# Antibody variants against a bacterial HMA domain-containing protein

The target, a bacterial HMA domain-containing protein: MRATFTNLTRRKKIMKYSLRVPDISCQHCKMRISKVFDDIGLKEYEISIEKKTVIVDTEDIKTVLSKMEEIGYPVESYEAL

The starting antibody, with heavy (HC) and light (LC) chains each numbered sequentially: VH: QVQLQESGPGLVKPSETLSLTCTVSGFSLLTNQLHWVRQAPGKGLEWLGVILGNVYTRYNTPFTSRLTISVDTSKNQFSLKLSSVTAADTAVYYCARRYDGGLLHWGQGTLVTVSS VL: EIVLTQSPDFQSVTPKEKVTITCRASQSVSNNLHWYQQKPDQSPKLLIKHASELASGIPSRFSGSGSGTDFTLTINSLEAEDAATYYCQQSRRSPLTFGQGTKLEIK

Predicted complex (target, then binder):
């Protein structure tokens, strides 16, 4: 009982981010990014080929940014919305 | 208005550490890819590395043991430290920001001479 | 590491001529190939992004083409102010690399 009162009070907050991803060029790019997002459990995201932008809800932006770099779509800049 | 400005000593002795800063304005330091590029006198451009906030850094292969790129949010700066320099490290050093797919915004460059 | 080889290293040209500079990558970079202009004592200036897209504020006499391993920068009607060194650069794979440069002089 005593150990269970050490609540996980430091929960990360889900935030909405806009990511600029200039290397997005086609549906294949979009599908690869979607696959990674689905694999890490992201529920809300939008990938725009035309705007070269990803909108994503996440509590862990660092993981998203690192995964994007790993698959060859490094984020050039991002901002919280 | 986006601006980048390199600063640091113009002369560094061999075997010492070259230390430069780039002061930025007009965009957020932690949320943009920031690059260091150098150019030896009369030579071409050489990419040194990139930082994205506190998320990742990447260094060009010959520099992985000597180069550190870091950010200082309190001063709106990112920096370069290159240890154990030799005359081969004499160059103009540029900081740059990736935007819209390419390195669009550049500092004016600062010459660093490695000489005894 | 992806090596970018430009051709020619140097070219002396007459104003109003068409100029072509090539960049060949040692392996495919898809369209992640960019072109820069550098005048003496100045910082590089982005001309073309993603092989063929003109950067903001760049005159329409500049154009780029290619994909994969073979890329071309074209200056359709050369002006005296175009005397500079031109670099290609790939962003497909870390480490990012530049070509060795093409110096263009006006005669």
């Amino acid at each position: 009982m005593r150990a269970t009162f050490t609540n996980l009070t430091r929960r990360k907050k889900i935030m909405k981010y806009s990511l600029r991803v200039p290397d997005i060029s086609c549906q294949h790019c979009k599908m690869r990014i979607s696959k990674v997002f689905d694999d890490i459990g992201l529920k809300e995201y939008e990938i725009s080929i035309e705007k070269k932008t990803v909108i994503v809800d996440t509590e862990d932006i660092k993981t998203v940014l690192s995964k994007m770099e790993e698959i060859g779509y490094p984020v050039e800049s991002y901002e919280a919305l | 208005q986006v601006q980048l400005q390199e600063s640091g000593p113009g002369l560094v002795k061999p075997s010492e550490t070259l230390s430069l800063t780039c002061t930025v304005s007009g965009f957020s330091l932690l949320t943009n890819q920031l690059h260091w590029v150098r150019q030896a006198p009369g030579k071409g451009l050489e990419w040194l590395g990139v930082i994205l906030g506190n998320v990742y850094t990447r260094y060009n292969t010959p520099f992985t043991s000597r180069l550190t790129i870091s950010v200082d949010t309190s001063k709106n700066q990112f920096s370069l430290k290159l240890s154990s320099v030799t005359a081969a490290d004499t160059a103009v050093y540029y900081c740059a920001r990736r935007y819209d797919g390419g390195l669009l915004h550049w500092g004016q460059g600062t010459l660093v001479t490695v000489s005894s | 590491e992806i090596v970018l080889t430009q051709s020619p290293d140097f070219q002396s040209v007459t104003p109003k001529e068409k100029v072509t500079i090539t960049c060949r990558a040692s392996q495919s970079v898809s369209n992640n190939l960019h072109w820069y202009q550098q005048k003496p004592d100045q910082s590089p200036k982005l001309l073309i992004k993603h092989a063929s897209e003109l950067a903001s504020g760049i005159p329409s006499r500049f154009s780029g083409s290619g994909s994969g391993t073979d890329f071309t920068l074209t200056i359709n009607s050369l002006e005296a102010e175009d005397a500079a060194t031109y670099y290609c650069q790939q962003s497909r794979r870390s480490p990012l690399t530049f070509g060795q440069g093409t110096k263009l002089e006006i005669k």

All structures and binding changes here come from computed predictions, not measurements.

## The CDR1 loops

Is binding lost with HC N32K? Yes, predicted binding declines, so the starting design stays. HC Asn32 rests against target Ser77, and with lysine the antibody cannot be placed reliably. A long, charged side chain may fit poorly beside this strand.

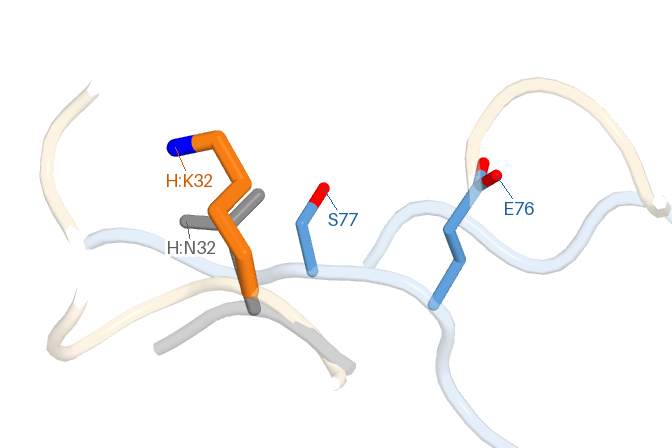
HC N32K near target Glu76 and Ser77, with the old side chain gray, the new one orange and target residues blue. Throughout, dashed lines are the polar contacts of just the one model drawn; the description keeps to bonds found in a majority of the models.

Does the LC N32T variant bind less or more avidly than the starting design? Far more avidly, in the prediction, and the mutation is kept. LC Asn32 only grazes target Asp23, whereas threonine packs against it, perhaps because its branched side chain fills the space better.

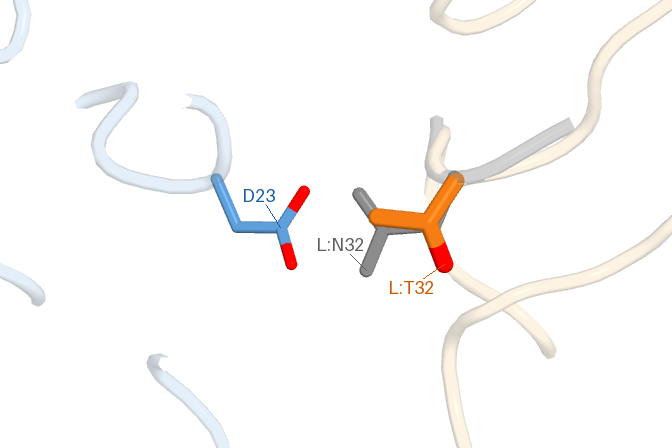
LC N32T beside target Asp23.

## The HC loops facing helix and strand

Does HC R58D lose or gain affinity relative to the best design so far? It loses much predicted affinity and is dropped. HC Arg58 forms a salt bridge with Glu69 on the target helix. Aspartate puts a negative charge there instead, and the likely repulsion appears to outweigh a new hydrogen bond from LC Arg92 to the target Gly72 backbone.

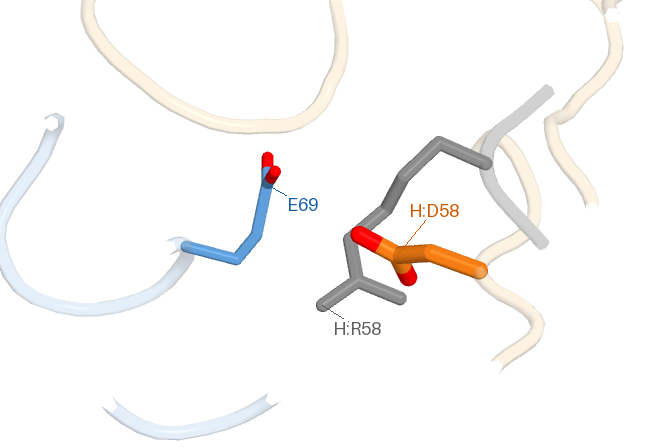
HC R58D beside target Glu69.

What is the expected outcome of HC L30M + HC G101K? Binding is likely much impaired, and neither is kept. HC residue 30 skims target Tyr78 either way. HC Lys101 retains glycine's backbone bond to target Glu76 and reaches target Pro22 and Lys52. However, HC Asp100 loses its salt bridge to target Arg20, and LC His50 its hydrogen bonds to target Pro22 and Asp23, suggesting crowding.

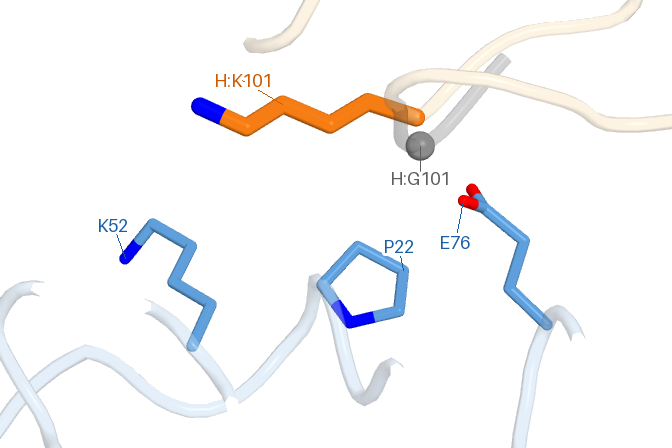
HC G101K with target Pro22, Lys52 and Glu76.

Does HC L52R + HC N54Y + HC G101D improve affinity? No, predicted affinity drops sharply, and the set is discarded. Beforehand, HC Leu52 lies against target Leu65, HC Asn54 brushes target Lys62, and the HC Gly101 backbone bonds to target Glu76. No dependable arrangement emerges afterward. Arginine on a hydrophobic patch or aspartate near glutamate could contribute.

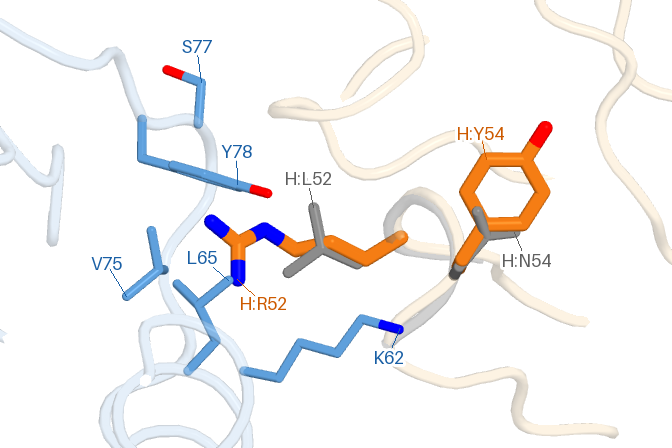
HC L52R + HC N54Y, overlaid on the earlier pose, with target Lys62, Leu65, Val75, Ser77 and Tyr78.

Is binding lost with HC Y56K + HC R98K? Yes, modelled binding declines steeply, and both are dropped. HC Tyr56 leans on target Glu69, while HC Arg98 bridges target Asp23 and Glu76. The variant's placement is uncertain. Lysine lacks both tyrosine's ring and arginine's broad bonding group, so either loss may matter.

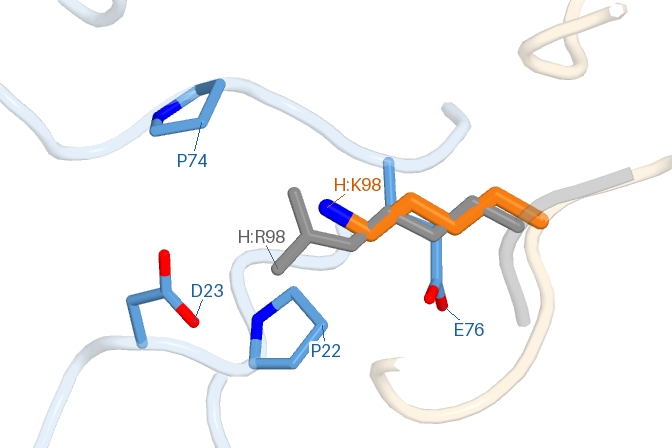
HC R98K with target Pro22, Asp23, Pro74 and Glu76.

Does HC L30F + HC D100S bind less or more avidly than the best design so far? More avidly, as predicted, and both carry forward. HC residue 30 still hardly meets target Tyr78. HC Ser100 trades the salt bridge with target Arg20 for a hydrogen bond and keeps its backbone bond to target Glu76. Removing a negative charge near that glutamate plausibly helps, though this round isolates neither mutation.

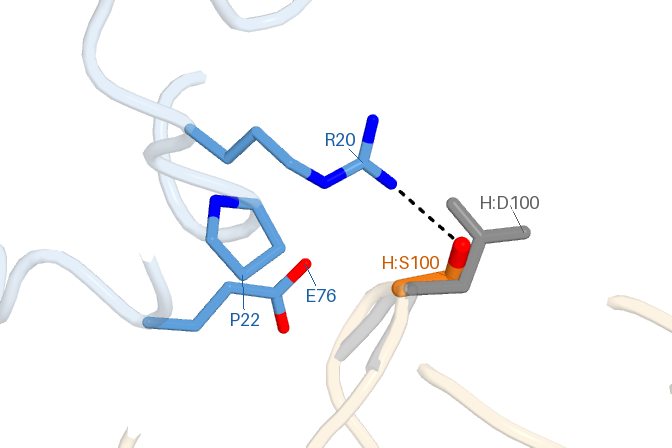
HC D100S with target Arg20, Pro22 and Glu76.

## Around the HC CDR2 tip

Does HC V55Y lose or gain affinity? It loses heavily in the prediction, so valine stays. HC Val55 sits against target Lys62, Leu65 and Ser66. Tyrosine gives up target Ser66 and reaches target Ile61 and Tyr78. This broader contact does not explain the loss, though the ring may be too bulky.

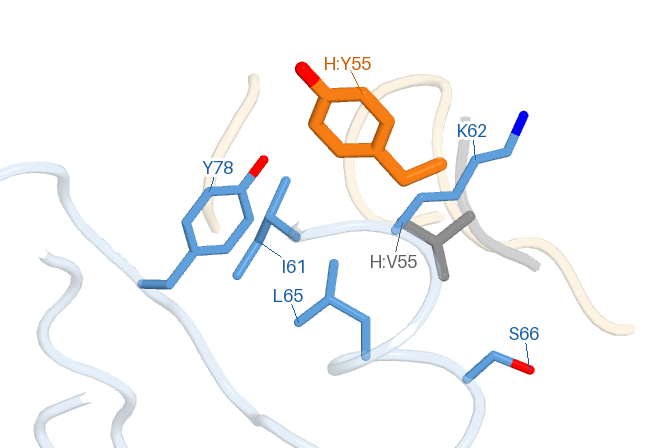
HC V55Y with target Ile61, Lys62, Leu65, Ser66 and Tyr78.

What outcome is expected for HC V55Q + HC R98Q + HC Y99F? Binding is likely greatly impaired, and none is kept. The antibody sits differently: HC Gln55 hydrogen-bonds to target Lys62 but leaves Leu65 and Ser66, and the HC 99 ring moves from target Arg20 to Glu79. Neutral HC Gln98 bonds to the target backbone but cannot form salt bridges with target Asp23 and Glu76, a plausible cost.

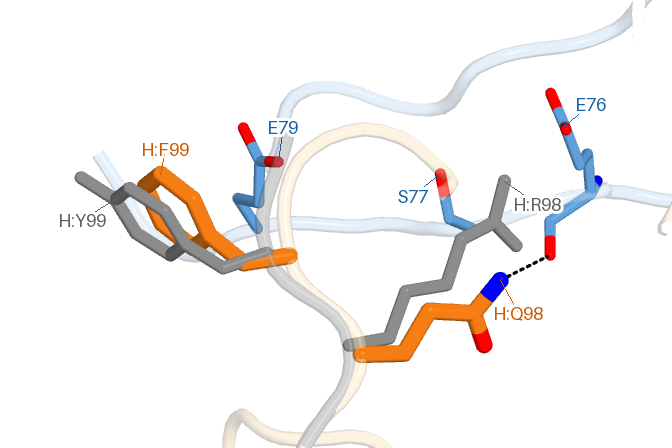
HC R98Q + HC Y99F, with the old binder overlaid on the new pose, near target Glu76, Ser77 and Glu79.

Does HC N54Q improve affinity? No, computed affinity drops sharply, and asparagine stays. HC Asn54 rests on target Lys62, but glutamine finds no lasting contact. HC Val55 also leaves target Leu65 and Ser66, and HC Ser100 loses its bond to target Arg20. The extra length may unsettle the loop.

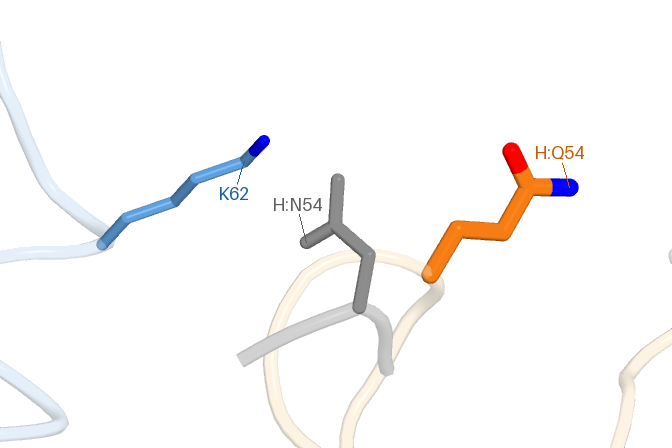
HC N54Q beside target Lys62.

Is binding lost with HC N54E? Yes, predicted binding declines greatly, and the mutation is dropped. Glutamate could in principle pair with target Lys62, yet it loses asparagine's contact there, and HC Val55 leaves target Ser66. Together with the glutamine result, this suggests shape matters more than charge here.

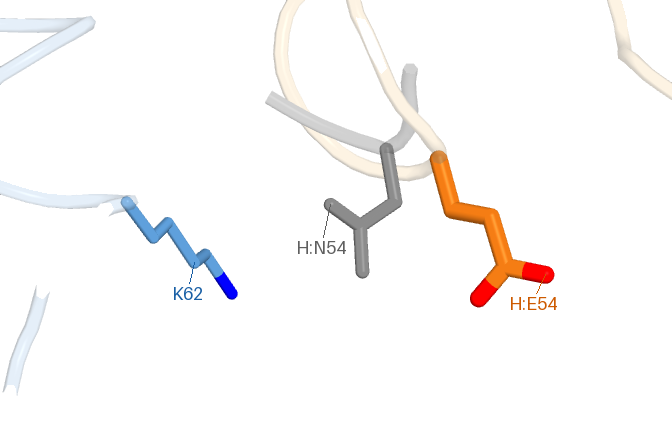
HC N54E beside target Lys62.

## The target strand edge and LC CDR3

Does HC F30L + HC Q33S + LC L96W bind less or more avidly? More avidly, by prediction, making it the best design so far. HC Ser33 keeps the backbone pairing with target Glu76, while its side-chain hydrogen bond shifts from the target Val75 backbone to that of Glu76. HC Leu30, like phenylalanine, grazes target Tyr78, and LC Trp96 just reaches target Pro74 where leucine had no stable contact. HC Leu52 gains target Val75 and HC Tyr56 gains target Leu65, although other contacts lapse, including HC Asn32 with target Ser77. Smaller serine may allow closer seating, but the credit cannot be divided.

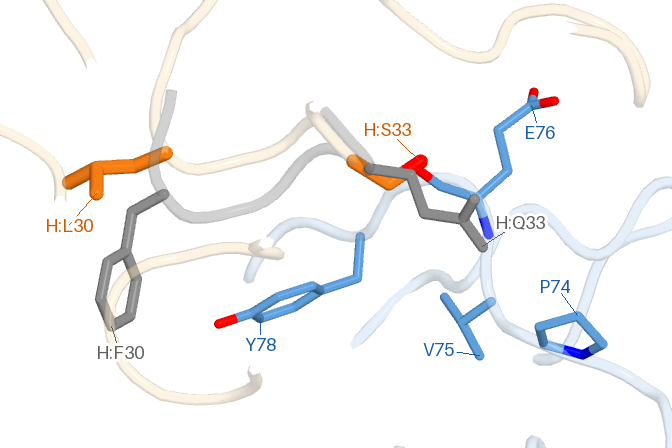
HC Q33S + HC F30L with target Pro74, Val75, Glu76 and Tyr78.

Does HC T31V + HC L52F + LC R93E lose or gain affinity? It loses predicted affinity and is set aside. HC Val31 keeps the backbone pairing with target Tyr78 but leaves target Glu79. HC Phe52 spreads onto target Glu76 and Ser77, while HC Ser33 loses its side-chain bond and HC Tyr56 leaves target Leu65 and Ser66, possibly through crowding. LC Glu93 loses arginine's faint contact with target Glu69 and Glu70, perhaps through repulsion.

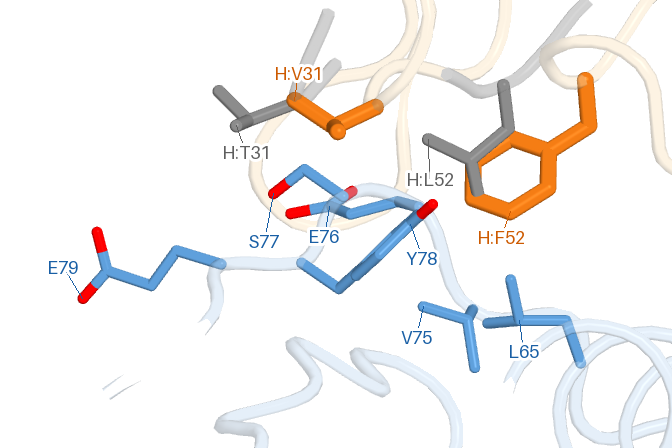
HC L52F + HC T31V with target Leu65 and Val75 through Glu79.

What is the expected outcome of HC T31W + HC S100E + LC S91K? Binding is likely impaired, and none carries forward. HC Trp31 preserves the contacts with target Tyr78 and Glu79, and HC Glu100 the backbone bond to target Glu76. LC Lys91 loses a marginal contact with target Asp23. These contacts explain little, though restoring negative charge near target Glu76 may hurt.

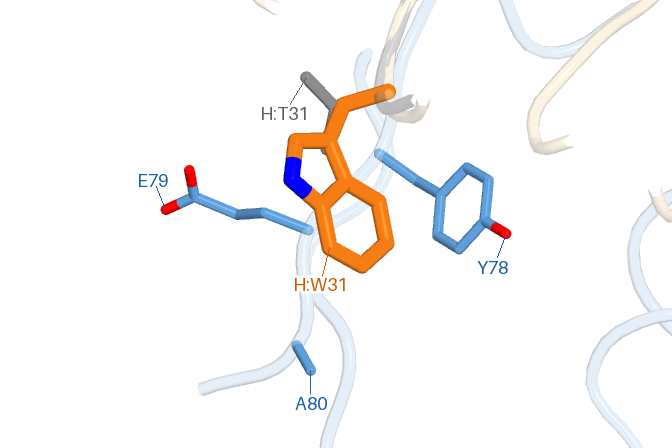
HC T31W with target Tyr78, Glu79 and Ala80.

## HC CDR3 and the acidic patch

Does HC Y99F improve affinity? No, predicted affinity is about steady, and tyrosine stays. Either ring only brushes target Glu76, so the hydroxyl seems to contribute little.

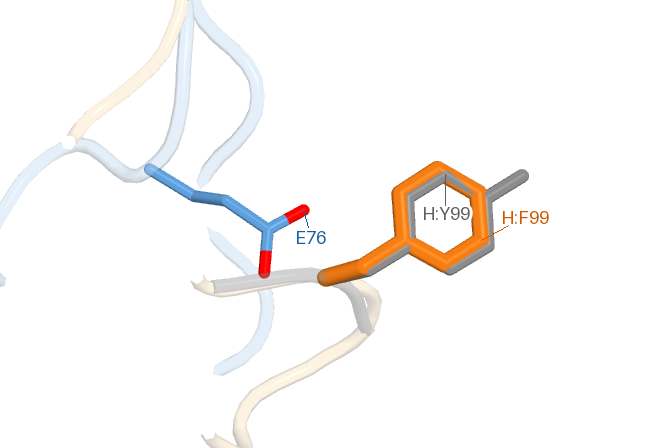
HC Y99F beside target Glu76.

Is binding lost with HC S100G? No, modelled binding is essentially preserved, and serine is retained. The bond to target Glu76 comes from the backbone, which glycine also supplies, so the side chain appears dispensable.

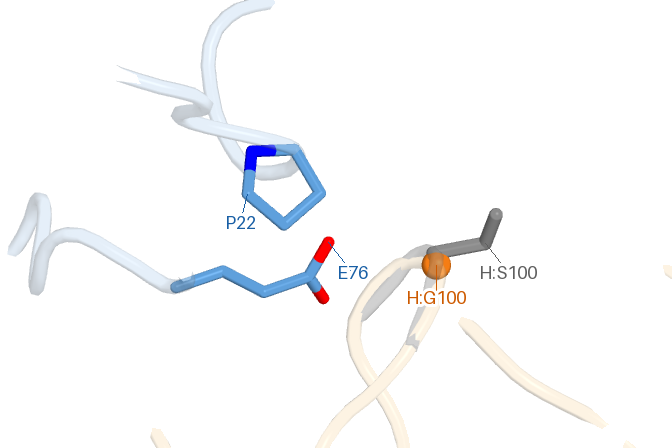
HC S100G with target Pro22 and Glu76.

Does HC Y56H + HC R98F bind less or more avidly than the best design so far? Far less avidly, in the prediction, and both are dropped. In an altered pose, HC His56 keeps target Leu65 and Glu69 but loses Ser66. HC Phe98 lies along target Ser77, Tyr78 and Glu79, without arginine's salt bridges to target Asp23 and Glu76. That loss probably matters, although HC Arg98 is never mutated alone.

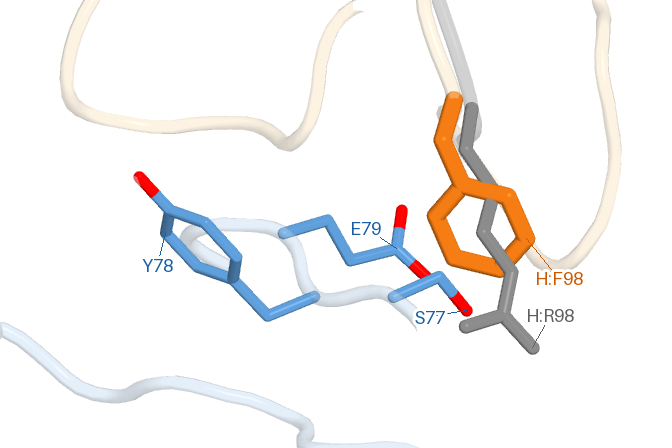
HC R98F, with the old binder overlaid on the new pose, near target Ser77, Tyr78 and Glu79.

## The whole interface

The overall best design carries HC Q33S + HC D100S + LC N32T + LC L96W. Its interface is confidently modelled, and its predicted binding is far better than the start's.

Its sequence: VH: QVQLQESGPGLVKPSETLSLTCTVSGFSLLTNSLHWVRQAPGKGLEWLGVILGNVYTRYNTPFTSRLTISVDTSKNQFSLKLSSVTAADTAVYYCARRYSGGLLHWGQGTLVTVSS VL: EIVLTQSPDFQSVTPKEKVTITCRASQSVSNTLHWYQQKPDQSPKLLIKHASELASGIPSRFSGSGSGTDFTLTINSLEAEDAATYYCQQSRRSPWTFGQGTKLEIK

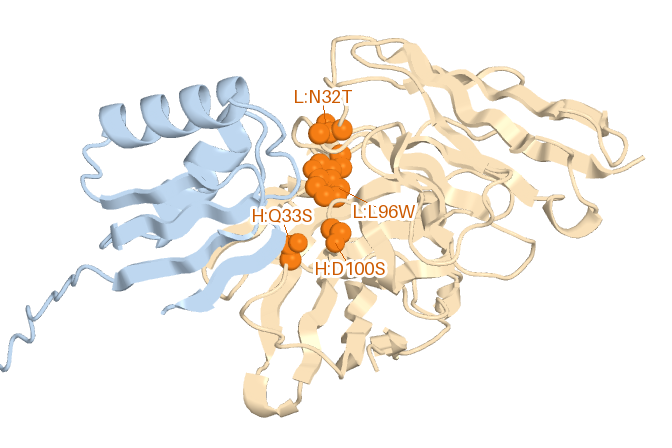
The final complex, with the target pale blue, the binder pale orange and side chains that differ from the start as orange spheres.

The predictions favor arginines facing the target's acids: HC Arg98 at target Asp23 and Glu76, and HC Arg58 at target Glu69. Beside target Asp23, they favor compact LC Thr32, the only gain isolated by a single mutation, with LC His50 supplying a hydrogen bond.

Along the strand, they favor small residues making backbone bonds: HC Thr31 to target Tyr78, and HC Ser33, Ser100 (or glycine) and Gly101 to target Glu76. Hydrophobic HC Leu52 and aromatic HC Tyr56 cover target Leu65 on the helix.

They disfavor aspartate at HC 58, lysine at HC 32, longer side chains at HC 54 and a large ring at HC 55. Less directly, combined mutations argue against replacing HC Arg98, enlarging HC Leu52, or placing an acid at HC 100 or either charge at HC 101.